# Design review of a nanobody against ThiS

The target, sulfur carrier protein ThiS from a Verrucomicrobiota bacterium: MTARINGESRTVPDGSTIANLLASFDLPAKNVLVEHNGEPVARDNFSHQTIREDDRIEIISMVAGG

The starting nanobody (VHH): QVQLVESGGGLVQAGGSLRLSCAASGFTSRNYRLWWYRQAPGKEREWVAAILTLENKIWYADSVKGRFTISRDNAKNTVYLQMNSLKPEDTAVYYCNVEIPTGDGPLVSYWGQGTQVTVSA

Structure prediction before any mutation:
Amino acid sequence: MTARINGESRTVPDGSTIANLLASFDLPAKNVLVEHNGEPVARDNFSHQTIREDDRIEIISMVAGG
Amino acid sequence: QVQLVESGGGLVQAGGSLRLSCAASGFTSRNYRLWWYRQAPGKEREWVAAILTLENKIWYADSVKGRFTISRDNAKNTVYLQMNSLKPEDTAVYYCNVEIPTGDGPLVSYWGQGTQVTVSA
């Protein structure tokens, strides 16, 4: 299936979760925030929130700002 | 030690208003995400509003859009939830939760103790 991730269309396996997506990018899920179709995804839901055709996903890296 | 203290809960009649506060201390990062969650008896905890502070990006759950407003006072390191047009369905313990970056390490999550909101018909 196809989803739009940080503005770019990308093919993801059917049935992928947010956690699966982050792993496929080799992103450390531990320090990112995710917005899914305009809604924030709680970190506890990364492994339960499924991605569907044409979804919009924004991945936001948190950095220590001091 | 990071501490979050919620306040402002109470008993209010339907149609009324309350303002909840989450006073935060014990961390220096200006970039964090704060959530307001609620949990009614017999139900799972659910988010109602969130703010990402550095970018001032705000989210509301559909059930509260147009009625609840999140705001903050940086001088007091306090985030508020203004709750208007309250309904009996809003009855719950309200919690604040912060997610704070630790450089290259994981985000660290802290919870407050909760404050009871009761909306009578």
């Amino acid at each position: 299936m196809t989803a739009r991730i940080n503005g770019e269309s990308r093919t993801v396996p059917d049935g992928s979760t947010i956690a699966n997506l982050l792993a496929s990018f080799d992103l450390p899920a531990k320090n990112v925030l995710v917005e899914h179709n305009g809604e924030p995804v709680a970190r506890d839901n990364f492994s339960h929130q499924t991605i569907r055709e044409d979804d919009r996903i924004e991945i936001i890296s948190m950095v220590a700002g001091g | 030690q990071v501490q979050l203290v919620e306040s402002g809960g109470g008993l209010v009649q339907a149609g009324g208003s309350l303002r909840l506060s989450c006073a935060a201390s014990g961390f220096t990062s200006r970039n964090y995400r704060l959530w307001w969650y609620r949990q009614a008896p017999g139900k799972e905890r659910e988010w109602v509003a969130a703010i990402l502070t550095l970018e001032n990006k705000i989210w509301y759950a559909d059930s509260v859009k147009g009625r609840f407003t999140i705001s903050r006072d940086n001088a007091k390191n306090t985030v508020y939830l203004q709750m208007n047009s309250l309904k009996p369905e809003d009855t719950a313990v309200y919690y604040c939760n912060v997610e704070i970056p630790t450089g290259d390490g994981p985000l660290v999550s802290y919870w407050g103790q909760g404050t009871q909101v009761t909306v009578s018909a």

The site spanned target strand residues L33 and E35, helical R43, and loops around K30, P40 and V63. In the starting design, the binder's CDR1 and CDR2 covered target L33, E35 and the stretch from E39 to A42, while CDR3 reached target K30, N31, R43 and M62 to A64.

All structures and binding effects described here were computed, and none was measured. Numbering is sequential along each chain and follows no antibody scheme. Every edit was to the binder, and each candidate was built on and compared with the reference, the best design up to that point.

## The surface around target L33 and P40

Predicted affinity for the R33→M candidate went up sharply. Both the old and the new CDR1 side chain lay against target L33, but methionine offered that leucine an uncharged, nonpolar partner. Binder E99 went from simply touching target R43 to forming a salt bridge with it. Binder L52 and W59 added packing on target I60 and E35, respectively, while binder L107 let go of target N31. Removing a positive charge from a hydrophobic patch probably accounted for the gain. This candidate became the reference.

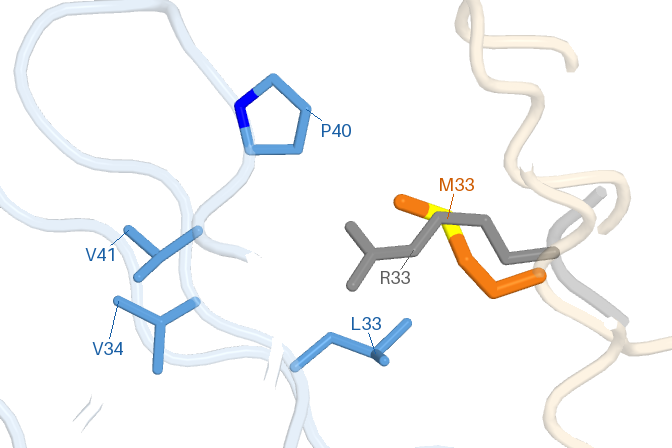
R33→M beside target L33, V34, P40 and V41, with the old side chain in gray, the new one in orange and target residues in blue. Each close-up shows one of several predicted models, with close polar atoms joined by dashes; a bond that most other predictions lack is treated as absent in the text.

For predicted binding, W59→N + P101→F was strongly detrimental. In the reference, W59 in CDR2 hydrogen-bonded to target E35 and lay against E35, E39 and P40, while P101 in CDR3 fitted against target M62, V63 and A64. The candidate could not be placed reliably on the target, so its contacts were unknown. Losing a broad aromatic surface and crowding a close fit were both plausible causes, and this pair could not separate them.

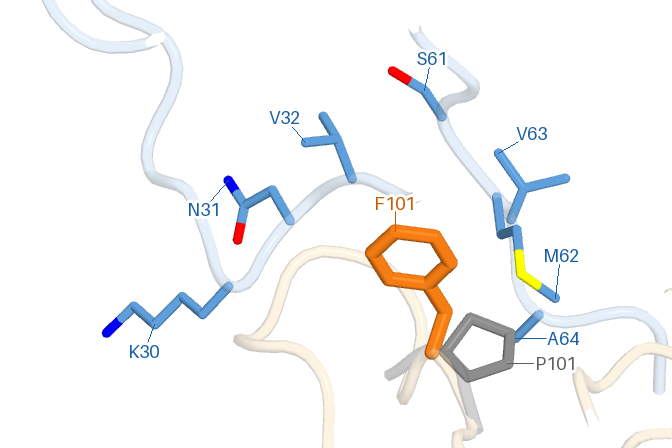
P101→F near target N31, M62, V63 and A64, with the variant laid onto the earlier design's pose.

## CDR3 between target K30 and R43

The pair E99→I + G105→F, both in CDR3, was probably a neutral change for predicted binding. Isoleucine traded the salt bridge with target R43 for nonpolar contact with R43 and L33. Phenylalanine rested on target N31, where glycine had only grazed K30 and N31. Binder L107 gained target N31 and V32, and binder L52 lost target M62. The new packing may have offset the lost charge pair, though neither edit was assessed alone. The reference was unchanged.

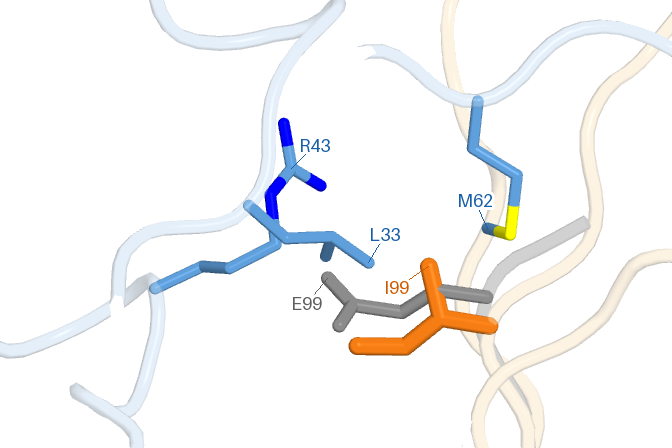
E99→I with target L33, R43 and M62.

The effect of L107→P on predicted binding was neutral. This CDR3 leucine had made a backbone hydrogen bond with target K30 and packed against target L33 and M62. Proline, which has no backbone NH to donate, lacked that bond and sat against target N31 and R43. Binder P101 now touched target N31, binder T102 made a backbone hydrogen bond to it, and binder M33 shifted from target L33 to P40. The salt bridge from binder E99 disappeared, as did the contact of binder L52 with target I60. The loop seemed to have found a different but equivalent fit, and the edit was not adopted.

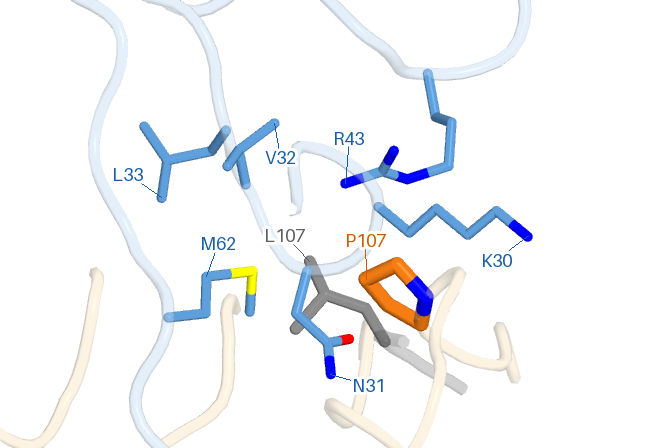
L107→P among target K30, N31, L33, R43 and M62.

Modelled binding after L107→V deteriorated. Valine preserved the backbone bond with target K30 but touched R43 in place of L33 and M62. Binder L52 also lost target I60 and M62, although binder W59 gained target L33. The shorter side chain apparently gave up leucine's hydrophobic reach without winning the contacts around target N31 that had come with proline.

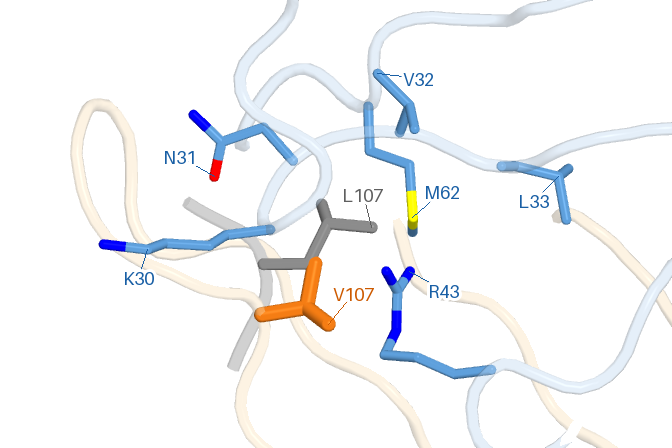
L107→V among target K30, N31, L33, R43 and M62.

In terms of predicted binding, G105→L was a step backward from the reference. Leucine added contact with target N31 at a CDR3 position that had hardly met the target, but binder L107 came away from target L33. Trading a hydrophobic pairing for one with a polar asparagine may have been a poor exchange. Phenylalanine had been tolerated here alongside E99→I, so bulk alone was not a sufficient explanation.

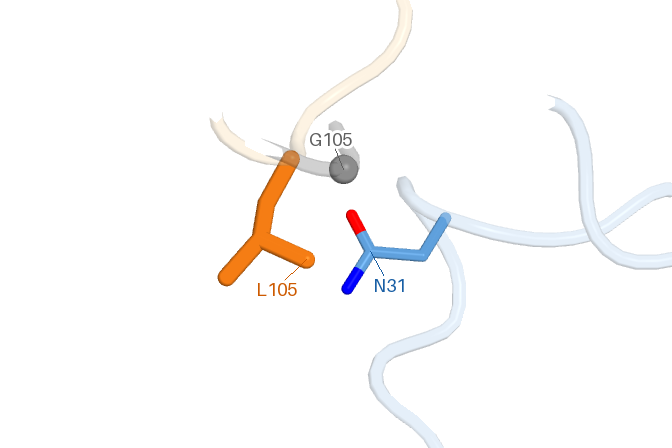
G105→L next to target N31.

## The target loops at P40 and V63

Predicted affinity for the W35→L candidate went down steeply. The CDR1 tryptophan had spanned target P40, V41 and A42, and with leucine no dependable binding pose emerged. A flat indole ring suits a proline and its small nonpolar neighbors, and leucine probably could not cover enough of that surface.

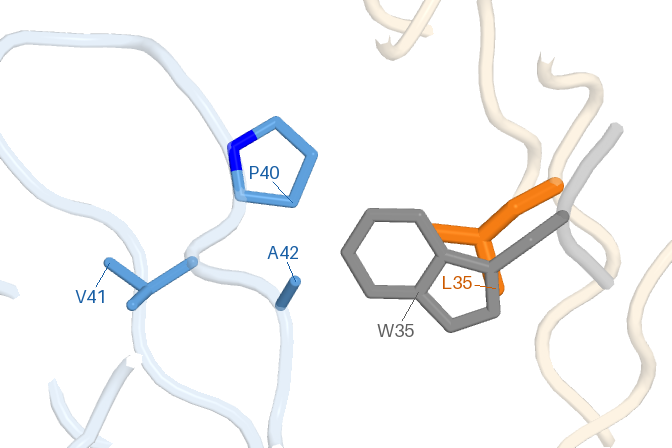
W35→L facing target P40, V41 and A42.

For predicted binding, L54→I + L107→P was beneficial. In CDR2, leucine had made no lasting contact, whereas isoleucine settled against target M62, V63 and A64. Proline again gave up the bond to target K30 and the contact with L33, this time touching N31, R43 and M62. Binder P101 and T102 engaged target N31 as they had with proline before, and framework W47 of the binder reached target E39. Binder N31 lost its hydrogen bond to the backbone of target V63, and binder L52 and W59 lost their respective packing on target I60 and E35.

Since L107→P alone had been neutral, the gain probably came from isoleucine's new nonpolar contacts, either independently or in cooperation with the proline. Both edits joined R33→M in the new reference.

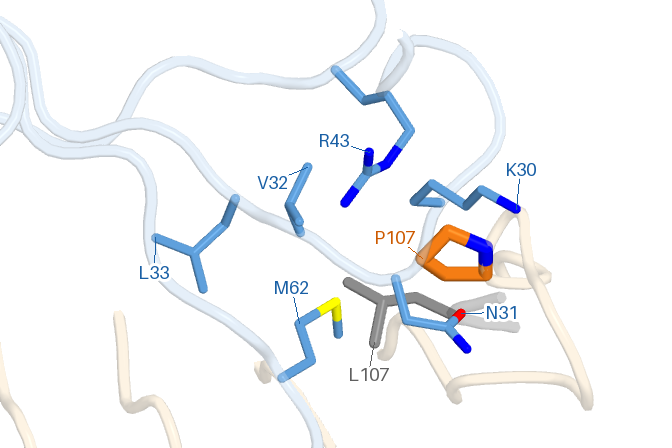
L107→P, from the candidate also carrying L54→I, with target K30, N31, L33, R43 and M62.

## The target loop from A29 to N31 and neighboring contacts

The P106→Y candidate was probably a worse binder, according to the prediction. Tyrosine lay against target A29 just as the CDR3 proline had, and binder P107 even added contact with target K30. The contacts did not explain the decline, though proline may have helped by restricting the loop's shape.

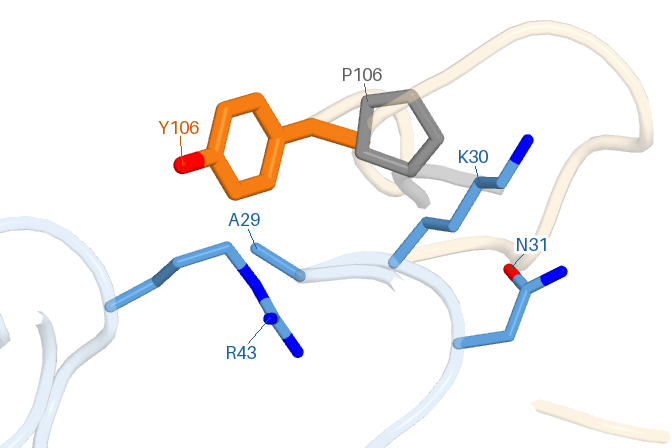
P106→Y near target A29, K30, N31 and R43.

The effect of W35→L + G105→D on predicted binding was strongly negative. The edits removed the CDR1 ring covering target P40 to A42 and put a charge on a CDR3 position that had only skimmed target A29 to N31. No reliable complex resulted. W35→L had done the same alone on the previous reference, so it may have been enough here, and the aspartate's share could not be judged.

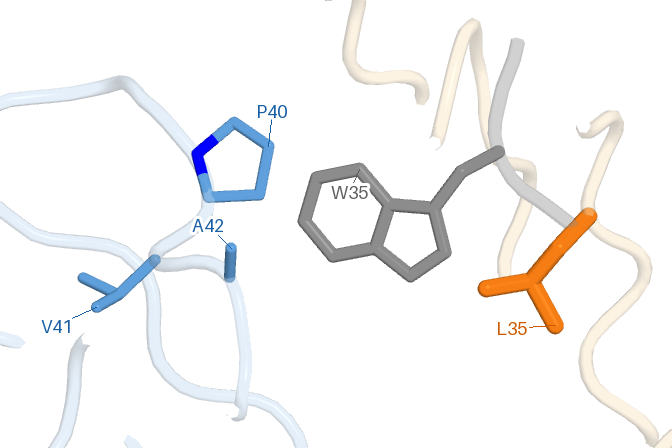
W35→L, from the candidate also carrying G105→D, with target P40, V41 and A42.

Modelled binding after T102→L deteriorated severely. Threonine in CDR3 had made a backbone hydrogen bond to target N31, while leucine kept no consistent contact with the target. A side chain can influence where its backbone lies, so the small, polar threonine may have supported a local loop shape that leucine did not.

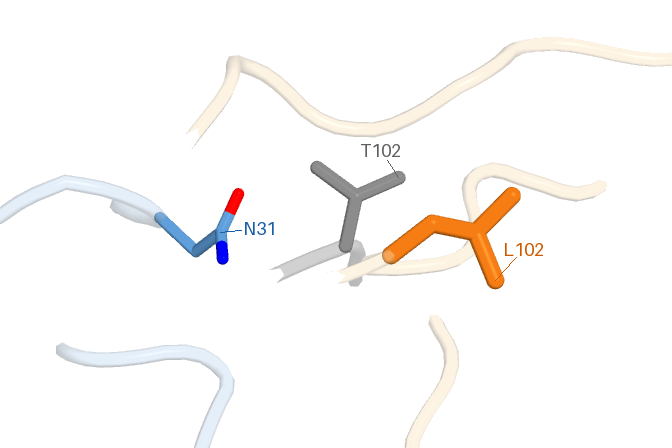
T102→L beside target N31.

In terms of predicted binding, I54→L + P107→I was a long step backward. Restoring leucine in CDR2 erased that position's packing on target M62 to A64. Isoleucine at 107 recovered the backbone bond with target K30 and touched K30, N31, V32 and M62, but not R43. Several older contacts returned: binder N31 with target V63, binder L52 with target I60, and binder W59 packing on target E35. However, binder P101 and T102 both lost target N31, and binder P106 lost target A29. The recovered contacts seemed worth less than those surrendered, although the cost could not be divided between the edits.

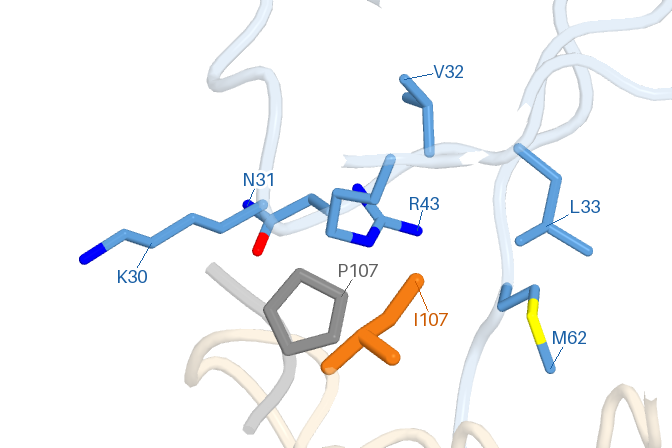
P107→I, from the candidate also carrying I54→L, with target K30, N31, V32, L33, R43 and M62.

Predicted affinity for the L52→I + T102→V candidate fell a long way. In CDR2, isoleucine kept leucine's contact with target L33 but missed M62. In CDR3, valine lost the backbone bond to target N31 and only brushed N31 and A64. Binder I54 came off target M62 and A64, and binder P101 came off target N31, while binder N31 regained its bond to target V63. Valine resembles threonine without the hydroxyl, which hinted that polarity mattered at 102, but the thinner packing around target M62 could equally have been responsible.

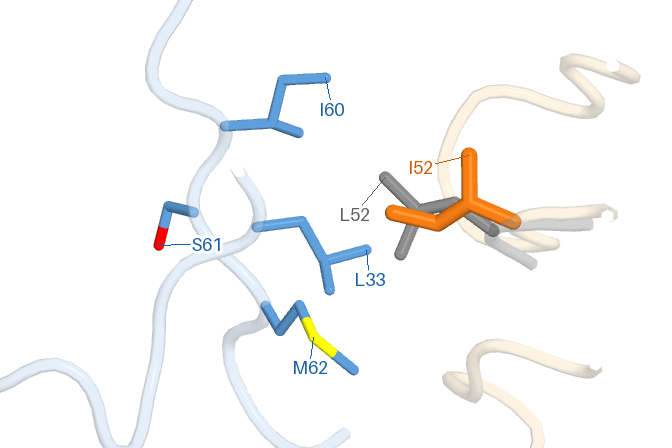
L52→I, from the candidate also carrying T102→V, with target L33, I60, S61 and M62.

## Across the site, from target P40 to A64

For predicted binding, W35→Y was highly detrimental. Tyrosine held on to target P40 but did not reach V41 or A42, and added packing of binder W59 on target E35 did not compensate. Together with the leucine result, this suggested that the CDR1 position needed the full breadth of tryptophan and that aromatic character alone was insufficient.

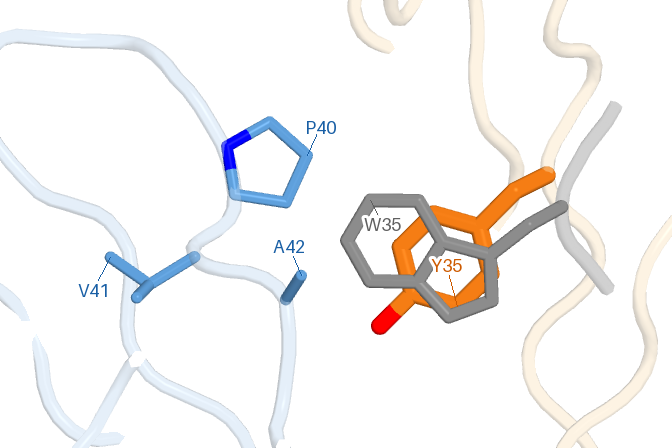
W35→Y facing target P40, V41 and A42.

The prediction marked G105→D as probably a worse binder. Aspartate stayed at the fringe of target K30 and N31, much like glycine, and formed no salt bridge with the lysine. The contacts offered little explanation. Glycine's backbone freedom may have been useful in this part of CDR3, with aspartate providing nothing in return.

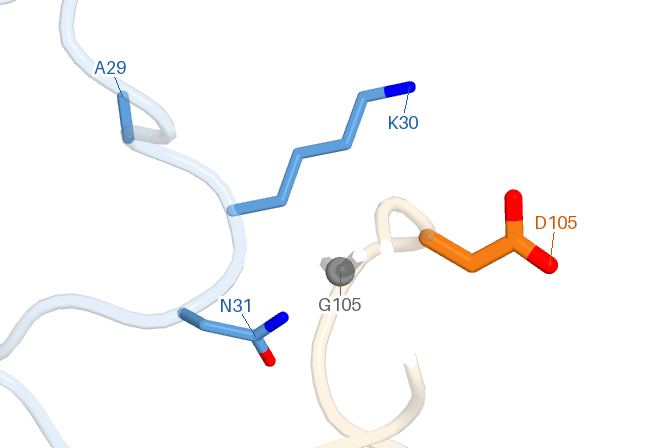
G105→D near target A29, K30 and N31.

The effect of I54→V on predicted binding was neutral. The smaller CDR2 side chain kept target M62 and V63 but lost A64. Binder N31 and K57 picked up target V63 and I60, respectively, and binder P106 lost target A29. Valine and isoleucine both branch at the β-carbon, unlike leucine, so branching may have mattered more than length. The reference kept I54.

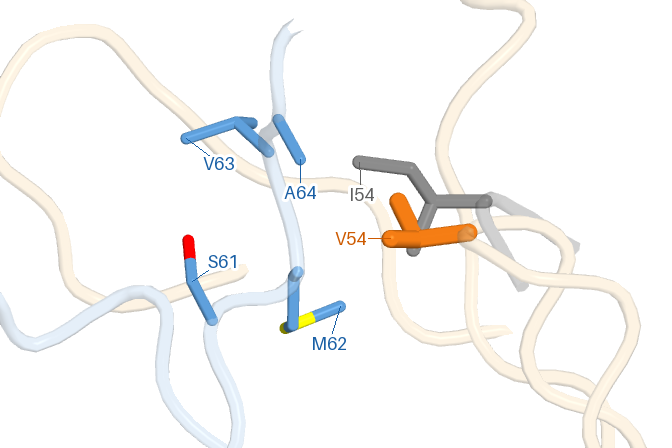
I54→V against target S61, M62, V63 and A64.

Modelled binding after D104→S remained comparable. Both residues sat at the edge of the interface in CDR3, in only glancing contact with target A29, K30 and N31. The negative charge apparently contributed little despite the nearby lysine, and the edit was not carried forward.

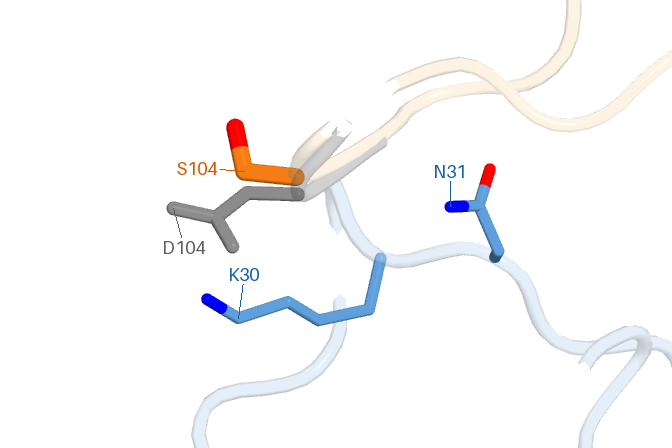
D104→S near target K30 and N31.

In terms of predicted binding, P101→F was a major step backward. The CDR3 proline had nestled among target N31, M62 and V63, whereas phenylalanine touched only M62. Binder I54 lost target V63 and A64, and binder E99 lost its salt bridge with target R43, with only a contact between binder M33 and target P40 gained. The large ring probably pushed the surfaces apart, which could also explain the earlier result when this edit accompanied W59→N.

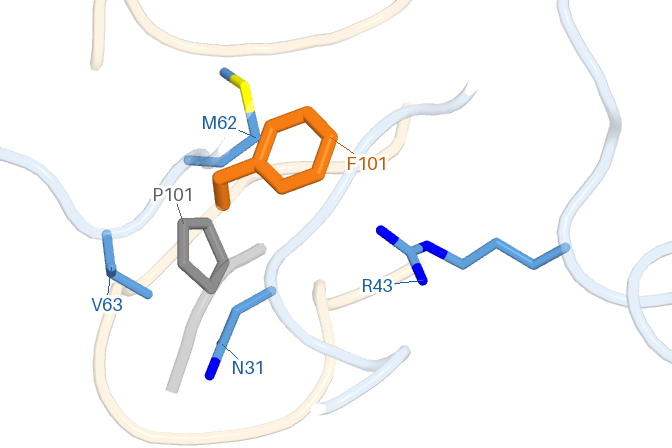
P101→F with target N31, R43, M62 and V63.

## What the target wants from a binder

The best design overall carried R33→M + L54→I + L107→P. It had a confidently modelled interface and was predicted to bind far better than the start.

Its sequence: QVQLVESGGGLVQAGGSLRLSCAASGFTSRNYMLWWYRQAPGKEREWVAAILTIENKIWYADSVKGRFTISRDNAKNTVYLQMNSLKPEDTAVYYCNVEIPTGDGPPVSYWGQGTQVTVSA

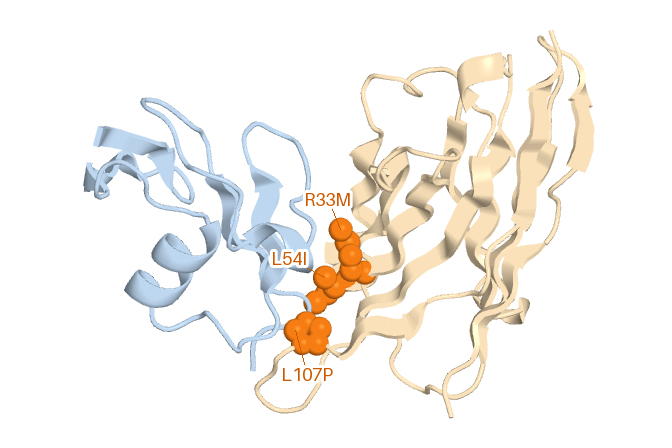
The whole final complex, with the target in pale blue, the binder in pale orange and the side chains that differ from the start as orange spheres.

The predictions favored closely fitted, largely nonpolar coverage. Binder position 33 did much better with methionine than arginine against target L33, and position 35 needed tryptophan across target P40 to A42. Target M62 to A64 was best served by a β-branched isoleucine or valine at binder 54 and a compact proline at binder 101. Binder L52 and W59 were changed only in unfavorable pairs, so keeping them was prudent, though their individual worth was unresolved.

The polar contacts of the favored design included salt bridges from binder K57 to target E35 and from binder E99 to target R43, a hydrogen bond from binder W59 to target E35, and backbone hydrogen bonds from binder T102 and G103 to target N31. In CDR3, the predictions favored threonine at 102, glycine at 105 and proline at 106. Proline at 107 matched leucine alone and belonged to the best combination, while 104 tolerated serine. Framework D62 of the binder remained close to the like charge of target E39, and no edit tested it.

The predictions argued against leucine or tyrosine at binder 35, phenylalanine at 101, leucine at 102, leucine or aspartate at 105, tyrosine at 106 and valine at 107. Extra bulk in CDR3 never produced a predicted gain, even when it added contact with the target.